# Design review: a minibinder against a DUF2007 domain-containing protein

The binder covers a surface of the target, a DUF2007 domain-containing protein from Desulfurococcales, made of one face of a helix, a phenylalanine-rich strand and the loop that follows it. The binder is a 90-residue minibinder whose strand 1 pairs with that target strand while its strand 6 runs along the helix.

Target sequence: MIGRITGSTITLQEAMNYWDLRSVLEVLNPLLVEHGYEPVFFFEGTPVLGQGGFSVIIKLSKELAPSDRRLVKRILEANGFKVVEEDQR

Starting binder sequence: ETYHVRQQHRLSGEKKGERVSETVDIDIDLPDGEEYEEIIPVGDAVYTLYLVAVRSPNNPDLAILSQRLVYRDGDEEQVFELDLVIRVRN

Here is the predicted structure of the unmutated complex.
Amino acid sequence: MIGRITGSTITLQEAMNYWDLRSVLEVLNPLLVEHGYEPVFFFEGTPVLGQGGFSVIIKLSKELAPSDRRLVKRILEANGFKVVEEDQR
Amino acid sequence: ETYHVRQQHRLSGEKKGERVSETVDIDIDLPDGEEYEEIIPVGDAVYTLYLVAVRSPNNPDLAILSQRLVYRDGDEEQVFELDLVIRVRN
Repeated sequence: MIGRITGSTITLQEAMNYWDLRSVLEVLNPLLVEHGYEPVFFFEGTPVLGQGGFSVIIKLSKELAPSDRRLVKRILEANGFKVVEEDQR
Repeated sequence: ETYHVRQQHRLSGEKKGERVSETVDIDIDLPDGEEYEEIIPVGDAVYTLYLVAVRSPNNPDLAILSQRLVYRDGDEEQVFELDLVIRVRN
């Protein structure tokens, strides 16, 4: 599973099933709301195939502050996501 | 009281063996405890999206948005549930 952080966008890709996305979203969403980022969710994929076809794009009202970016990265890594950041390589 | 809900779903299906998709944009003011229902045919399948938002019993500044997506294609049915949190506008 891949988590991409690019400024004001968080993209979760290659989820094996909806439940994997559910677990991480239930942690991320309250954090983003509490910190004033006004997340909008773009869900993509078919729930039936059982092949890592689920993804979500989370668009934020502003860029993640550095401390919030680090926190999001830690949460994604703790939930089995490999994190790719905008400024890395 | 109403809660502003914004989200998008791109739903996939098949028709005559070919992959098809439909995009559903949600931008609504949802009354507290009232269920929103949207039926989205995608190829031979039908998705039904249910949304209900209620004020959080533990934090008056937040509402809990419960979403349920039901996929149906012939005899096959799958249900996907997710709870999100949204800020109550003051």

All structures and effects on binding here are computed, and none has been tested experimentally. Each step mutates the current lead, the best binder so far.

## The paired strands and the helix face

Step 1 combines His9Phe and Glu81Asp. Binder His9 rests against target Phe43, while Glu81 grazes target Tyr18 and Arg22. Introduce the pair and what you get is a decline in predicted binding, so the starting design stays. Phe9 keeps the same partner, and Asp81 makes a backbone hydrogen bond to target Tyr18. These contacts do not explain the loss.

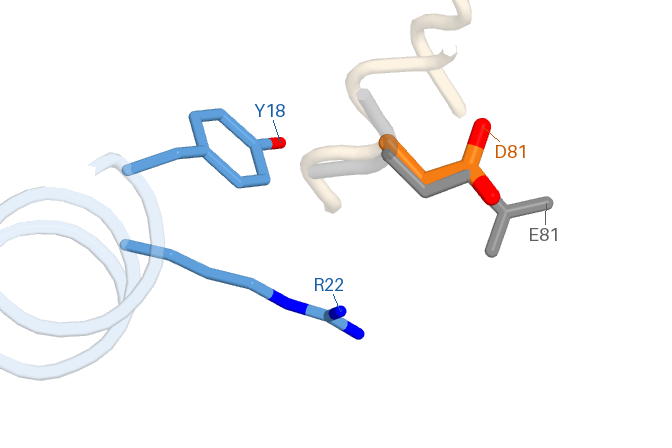
Glu81Asp beside target Tyr18 and Arg22, with the old side chain gray, the new one orange and target residues blue. Each close-up shows one of several predicted models, with close polar atoms joined by dashes; the description keeps to bonds found in a majority of the models.

Step 2 makes Ser12Thr and Phe80Met. Ser12 hardly reaches target Thr46, and Phe80 lies against target Tyr18 and Pro47. Status of the pair: predicted affinity improves, and both mutations carry forward. Thr12 now packs against target Thr46, and Met80 adds target Phe54 to the ring's former partners. A flexible methionine may reach where a rigid ring cannot, though either mutation could supply the gain.

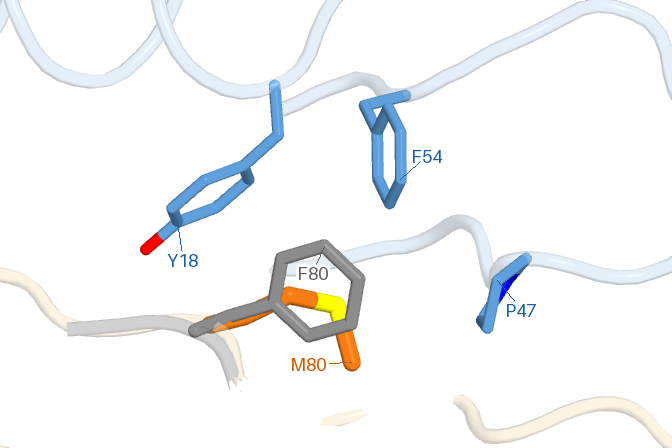
Phe80Met with target Tyr18, Pro47 and Phe54.

Step 3 pairs Asp83Ser with Leu84Phe. Asp83 makes a backbone hydrogen bond to target Glu26 despite their like charges, and Leu84 sits against target Asn29 and Phe41. The modelled verdict on this variant: a severely impaired binder. Ser83 keeps the bond and Phe84 adds target Phe43, but binder Leu82 loses target Leu25. The larger ring may displace its neighbour, outweighing any relief of charge repulsion.

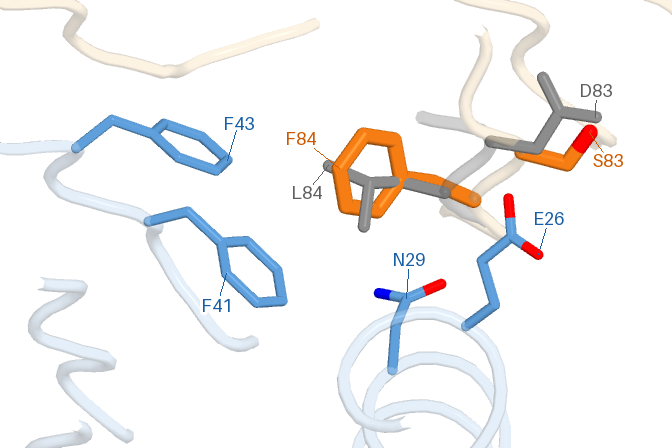
Leu84Phe and Asp83Ser with target Glu26, Asn29, Phe41 and Phe43.

Step 4 tries Gln8Leu and Glu81Met. Gln8 pairs backbone to backbone with target Phe41 and Phe43 and leans on Phe42; in the current lead, the Glu81 backbone bonds to target Tyr18. Assessed by prediction, the variant is detrimental. All those contacts survive, and Met81 adds a backbone bond to target Arg22, leaving the cause unclear.

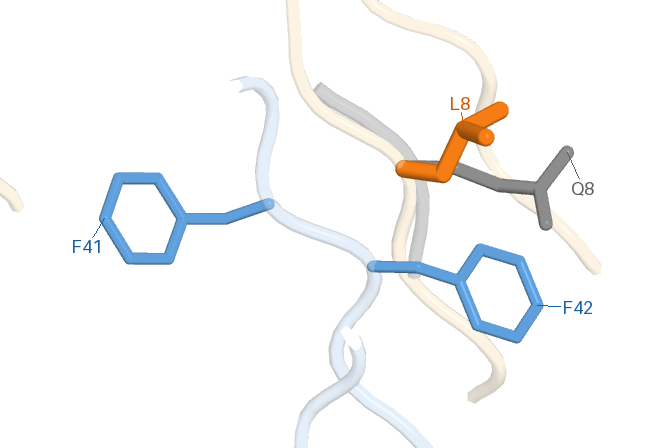
Gln8Leu with target Phe41 and Phe42.

## The groove between helix and strand

Step 5 brings Gln7Arg and Leu82Tyr. Gln7 skims target Phe41 and Phe43, whereas Leu82 nestles among target Arg22, Leu25, Glu26 and Phe43. Seemingly, the variant's predicted affinity is far lower than the current lead's. Its placement on the target is too uncertain to assign contacts. Tyrosine may be too bulky for the groove, but its effect is not isolated.

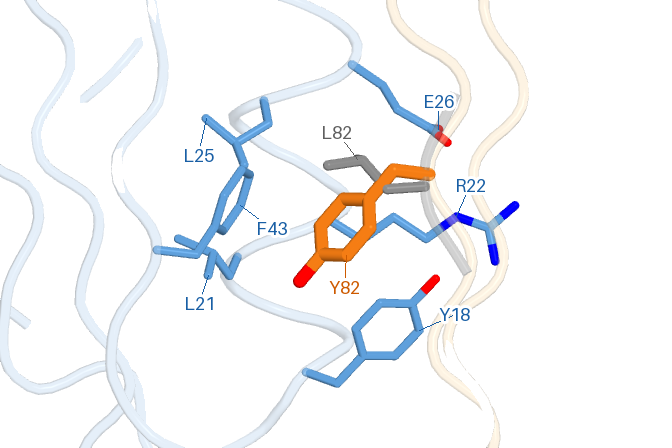
Leu82Tyr with target Tyr18, Leu21, Arg22, Leu25, Glu26 and Phe43.

Step 6 uses Leu82His and Leu84Met, replacing the leucine in that groove and its neighbour on target Asn29 and Phe41. Make both changes and predicted binding falls steeply. Met84 retains its partners, but His82 hydrogen-bonds to target Tyr18 and packs against Tyr18 and Arg22, giving up Leu25, Glu26 and Phe43. The polar ring probably makes a poor hydrophobic bridge between helix and strand.

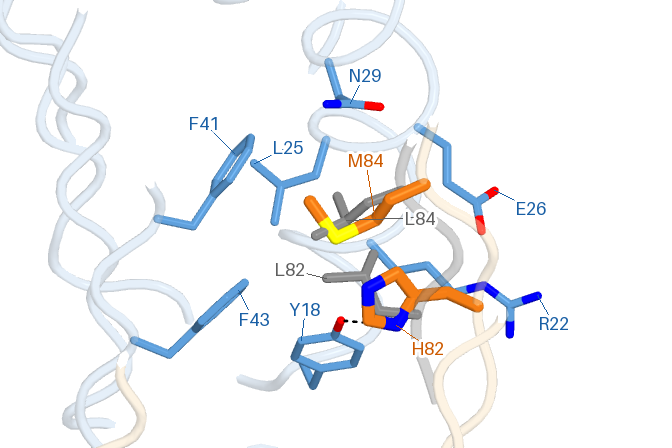
Leu82His and Leu84Met with target Tyr18, Arg22, Leu25, Glu26, Asn29, Phe41 and Phe43.

Step 7 combines Glu81Asp, at the backbone bond to target Tyr18, with Leu84Tyr, at the contact with target Asn29 and Phe41. Status of this variant: computed affinity is greatly diminished. Both new residues keep those contacts, yet binder Leu82 and Asp83 lose their hold on target Glu26. As in step 3, a ring at position 84 may unsettle the adjoining strand.

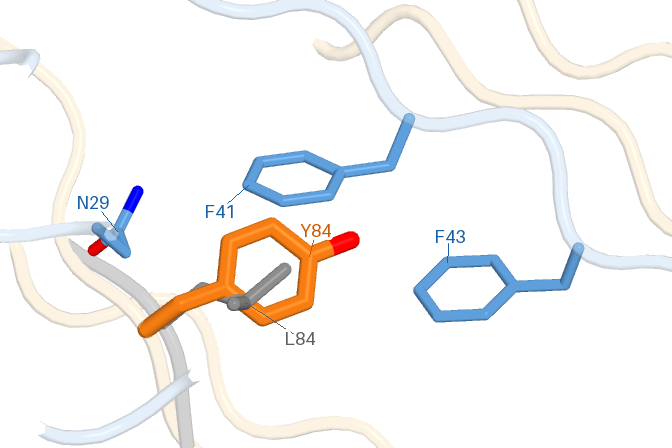
Leu84Tyr with target Asn29, Phe41 and Phe43.

Step 8 joins Leu84Phe to Arg89Tyr. Leu84 touches target Asn29 and Phe41, and Arg89, in a binder loop, forms a salt bridge with target Glu38. The predicted verdict: a much weaker binder. Phe84 again reaches target Phe43, while Tyr89 only brushes Glu38. Binder Thr12 and Gln78 gain contacts around the target loop, but the same Glu26 contacts disappear, as does the salt bridge from binder Arg10 to target Glu44. Crowding and lost charge pairs may both contribute.

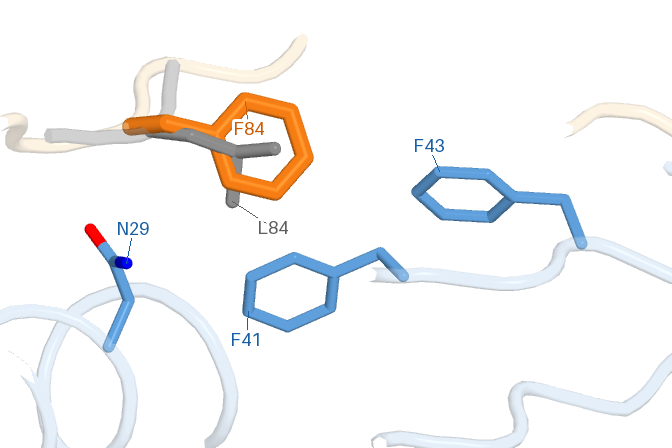
Leu84Phe with target Asn29, Phe41 and Phe43.

## The target strand and its adjoining loop

Step 9 makes Gln7Arg and Tyr47Asn. Gln7 lightly touches target Phe41 and Phe43, and Tyr47, on binder strand 4, rests on target Thr46. Assessed in the model, the pair is strongly detrimental. Arg7 just grazes target Phe41 and Asn47 has no stable target contact, suggesting that the shorter side chain leaves the loop unsupported.

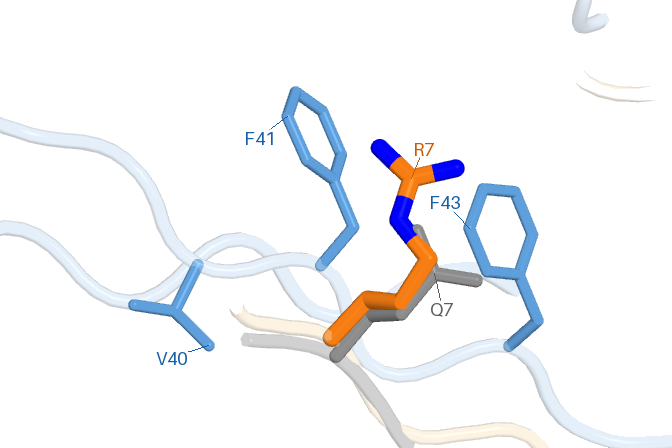
Gln7Arg with target Val40, Phe41 and Phe43.

Step 10 introduces Arg6Lys and Thr12Tyr. In the current lead, Arg6 makes only marginal contact with target Val40 and Phe41, and Thr12 lies against target Thr46. The variant's affinity appears higher by prediction, and both mutations join the current lead. Lys6 remains peripheral. Tyr12 covers target Glu44 and Gly45 and hydrogen-bonds to Glu44, which loses its salt bridge with binder Arg10. Tyrosine's broad ring and hydroxyl plausibly account for the gain, although it is not tested alone.

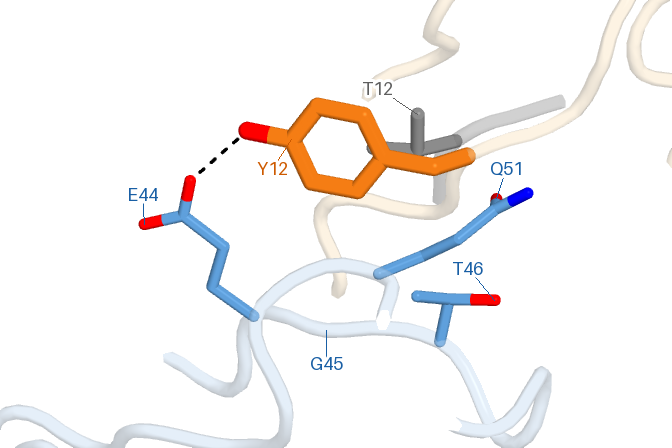
Thr12Tyr with target Glu44, Gly45, Thr46 and Gln51.

## Around the target's phenylalanines

Step 11 pairs Leu62Gly with Leu82Ile. Leu62, on binder strand 5, skims target Val33 and Glu34, and Leu82 spans target Arg22, Leu25, Glu26 and Phe43. Introduce these mutations and the result is weaker predicted binding. Gly62 makes no lasting contact, and Ile82 keeps only target Arg22 and Leu25. Hydrophobicity alone seems insufficient, since an isomer that branches nearer the backbone no longer spans the groove.

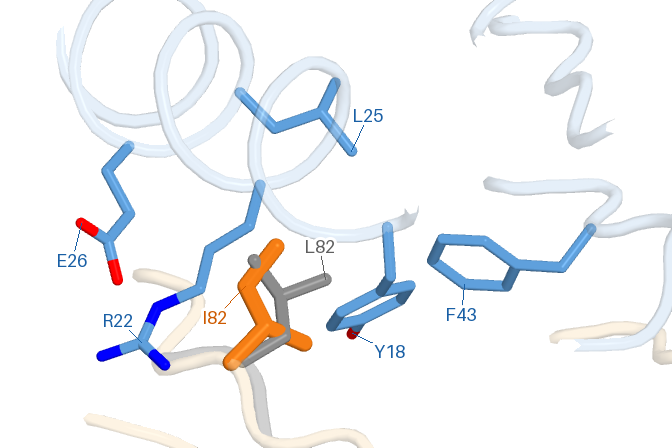
Leu82Ile with target Tyr18, Arg22, Leu25, Glu26 and Phe43.

Step 12 tries Gln8Thr, on the residue lying along target Phe41 to Phe43, and Leu82Gln, in the same groove. Status of the pair: expected affinity is diminished. Thr8 preserves the strand pairing, but Gln82 loses target Glu26 and Phe43. Backbone bonds from binder Glu81 to target Arg22 and from binder Asp83 to target Glu26 also go, while binder Arg19 gains a hydrogen bond to target Gln51. Poorer filling of the groove is a likely cause.

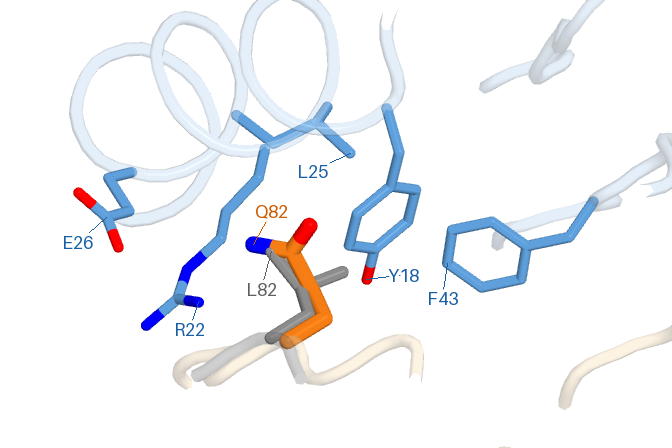
Leu82Gln with target Tyr18, Arg22, Leu25, Glu26 and Phe43.

Step 13 combines Gln7Arg and Arg19Met. Gln7 brushes target Phe41 and Phe43, and Arg19, on binder strand 2, hydrogen-bonds to the backbone of target Gln51. The computed verdict: an impaired binder. Arg7 stays marginal, Met19 settles against target Leu49, and binder Gln67 loses target Phe43. The missing hydrogen bond may matter, but every variant carrying Gln7Arg fares worse, so either mutation could be responsible.

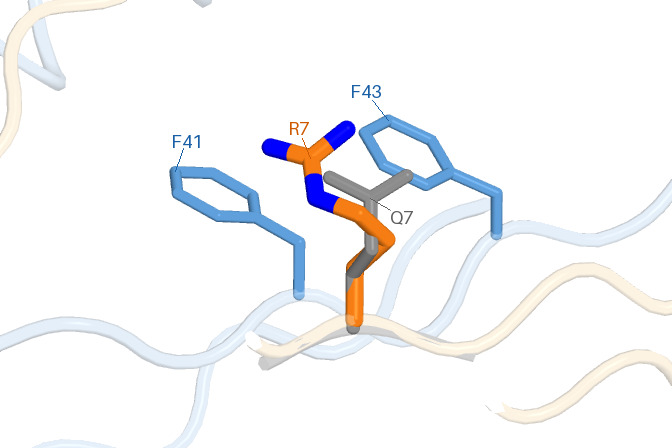
Gln7Arg with target Phe41 and Phe43.

Step 14 makes Gln8Arg and the reversion Met80Phe. Gln8 lies along target Phe41 to Phe43, and Met80 touches target Tyr18, Pro47 and Phe54. On assessment, the variant is predicted to be highly detrimental. Arg8 maintains the strand contacts, but Phe80 misses target Phe54, and binder Gln67 and Tyr71 lose target Phe43 and Pro47, respectively. With step 2, this suggests that methionine fits better, without excluding a cost from Arg8.

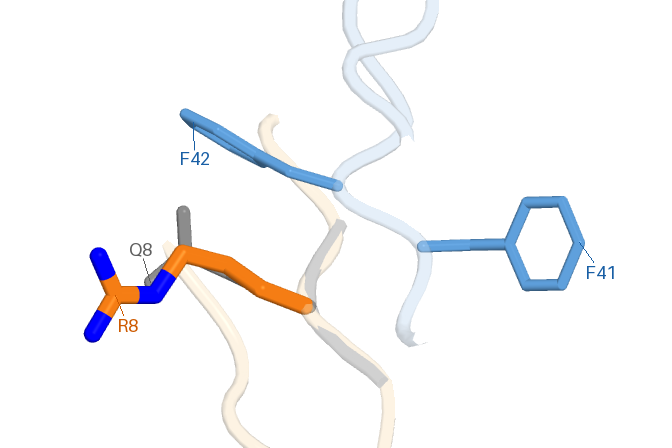
Gln8Arg with target Phe41 and Phe42.

## Strand 6 along the helix

Step 15 brings Leu11Val and Glu81Pro. Leu11 scarcely meets target Gly45, and the Glu81 backbone bonds to target Tyr18 and Arg22. Seemingly, modelled affinity is higher than the current lead's, and both mutations are kept. Val11 remains marginal, while Pro81 retains the bond to target Tyr18, drops that to Arg22 and packs against Trp19. New hydrogen bonds link binder Gln78 to the backbone of target Pro47 and the binder Met80 backbone to target Tyr18. Proline may hold this stretch in a favorable shape while adding nonpolar contact, though Val11 could also help.

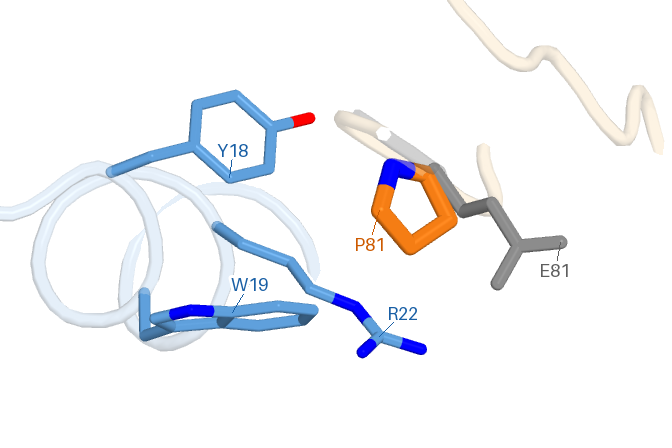
Glu81Pro with target Tyr18, Trp19 and Arg22.

Step 16 tries Met80Val and Leu84Val. Met80 engages target Tyr18, Pro47 and Phe54, and Leu84 meets target Asn29 and Phe41. Introduce both valines and what you get is a large decline in predicted binding. Val84 keeps its partners, but Val80 loses target Phe54 and the bond to Tyr18. Binder Tyr47 and Tyr71 lose target Pro47 and binder Arg19 releases target Gln51, although binder Gln78 gains target Val48. Valine is probably too short to stand in for methionine.

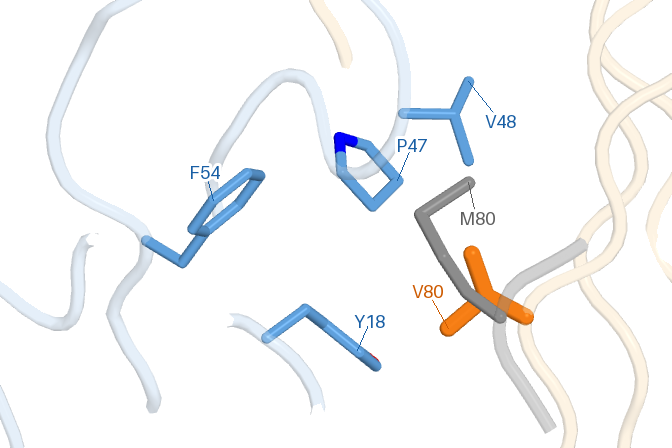
Met80Val with target Tyr18, Pro47, Val48 and Phe54.

## The whole interface

The best design comes from step 15 and differs from the start by Arg6Lys, Leu11Val, Ser12Tyr, Phe80Met and Glu81Pro. It is predicted to bind far better than the starting design, with a confidently modelled interface.

Final binder sequence: ETYHVKQQHRVYGEKKGERVSETVDIDIDLPDGEEYEEIIPVGDAVYTLYLVAVRSPNNPDLAILSQRLVYRDGDEEQVMPLDLVIRVRN

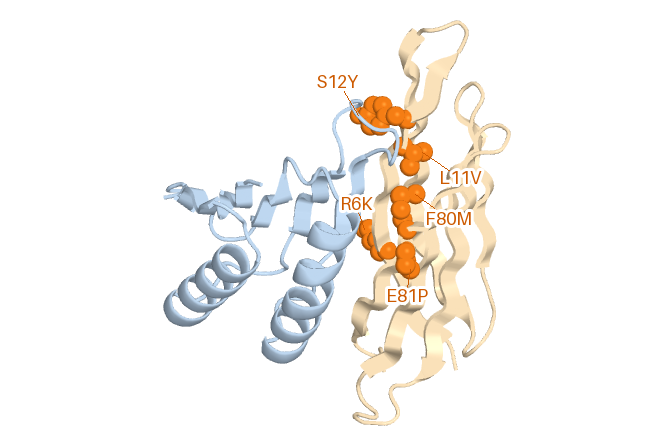
The final complex, with the target pale blue, the binder pale orange and side chains that differ from the start as orange spheres.

The predictions favor a binder that pairs the backbone of its positions 8 and 10 with target Phe41, Phe43 and Gly45 and lays closely fitting nonpolar side chains along the helix. On the binder, that means a long, flexible methionine at 80 reaching target Phe54, proline at 81 against target Trp19, leucine at 82 bridging target Leu25 and Phe43, and leucine at 84 against target Asn29 and Phe41. At the rim, they favor binder Tyr12 on target Glu44, with binder Tyr47 and Arg19 retained against the loop.

Because the mutations come in pairs, these individual preferences are inferences. The predictions argue most consistently against replacing either leucine: variants with aromatic, polar or beta-branched residues at 82 all fare worse, and those with phenylalanine, tyrosine, methionine or valine at 84 fare far worse. They also discourage a ring or a short branched side chain at 80, arginine at 7, and replacing binder Gln8, even when its backbone pairing survives.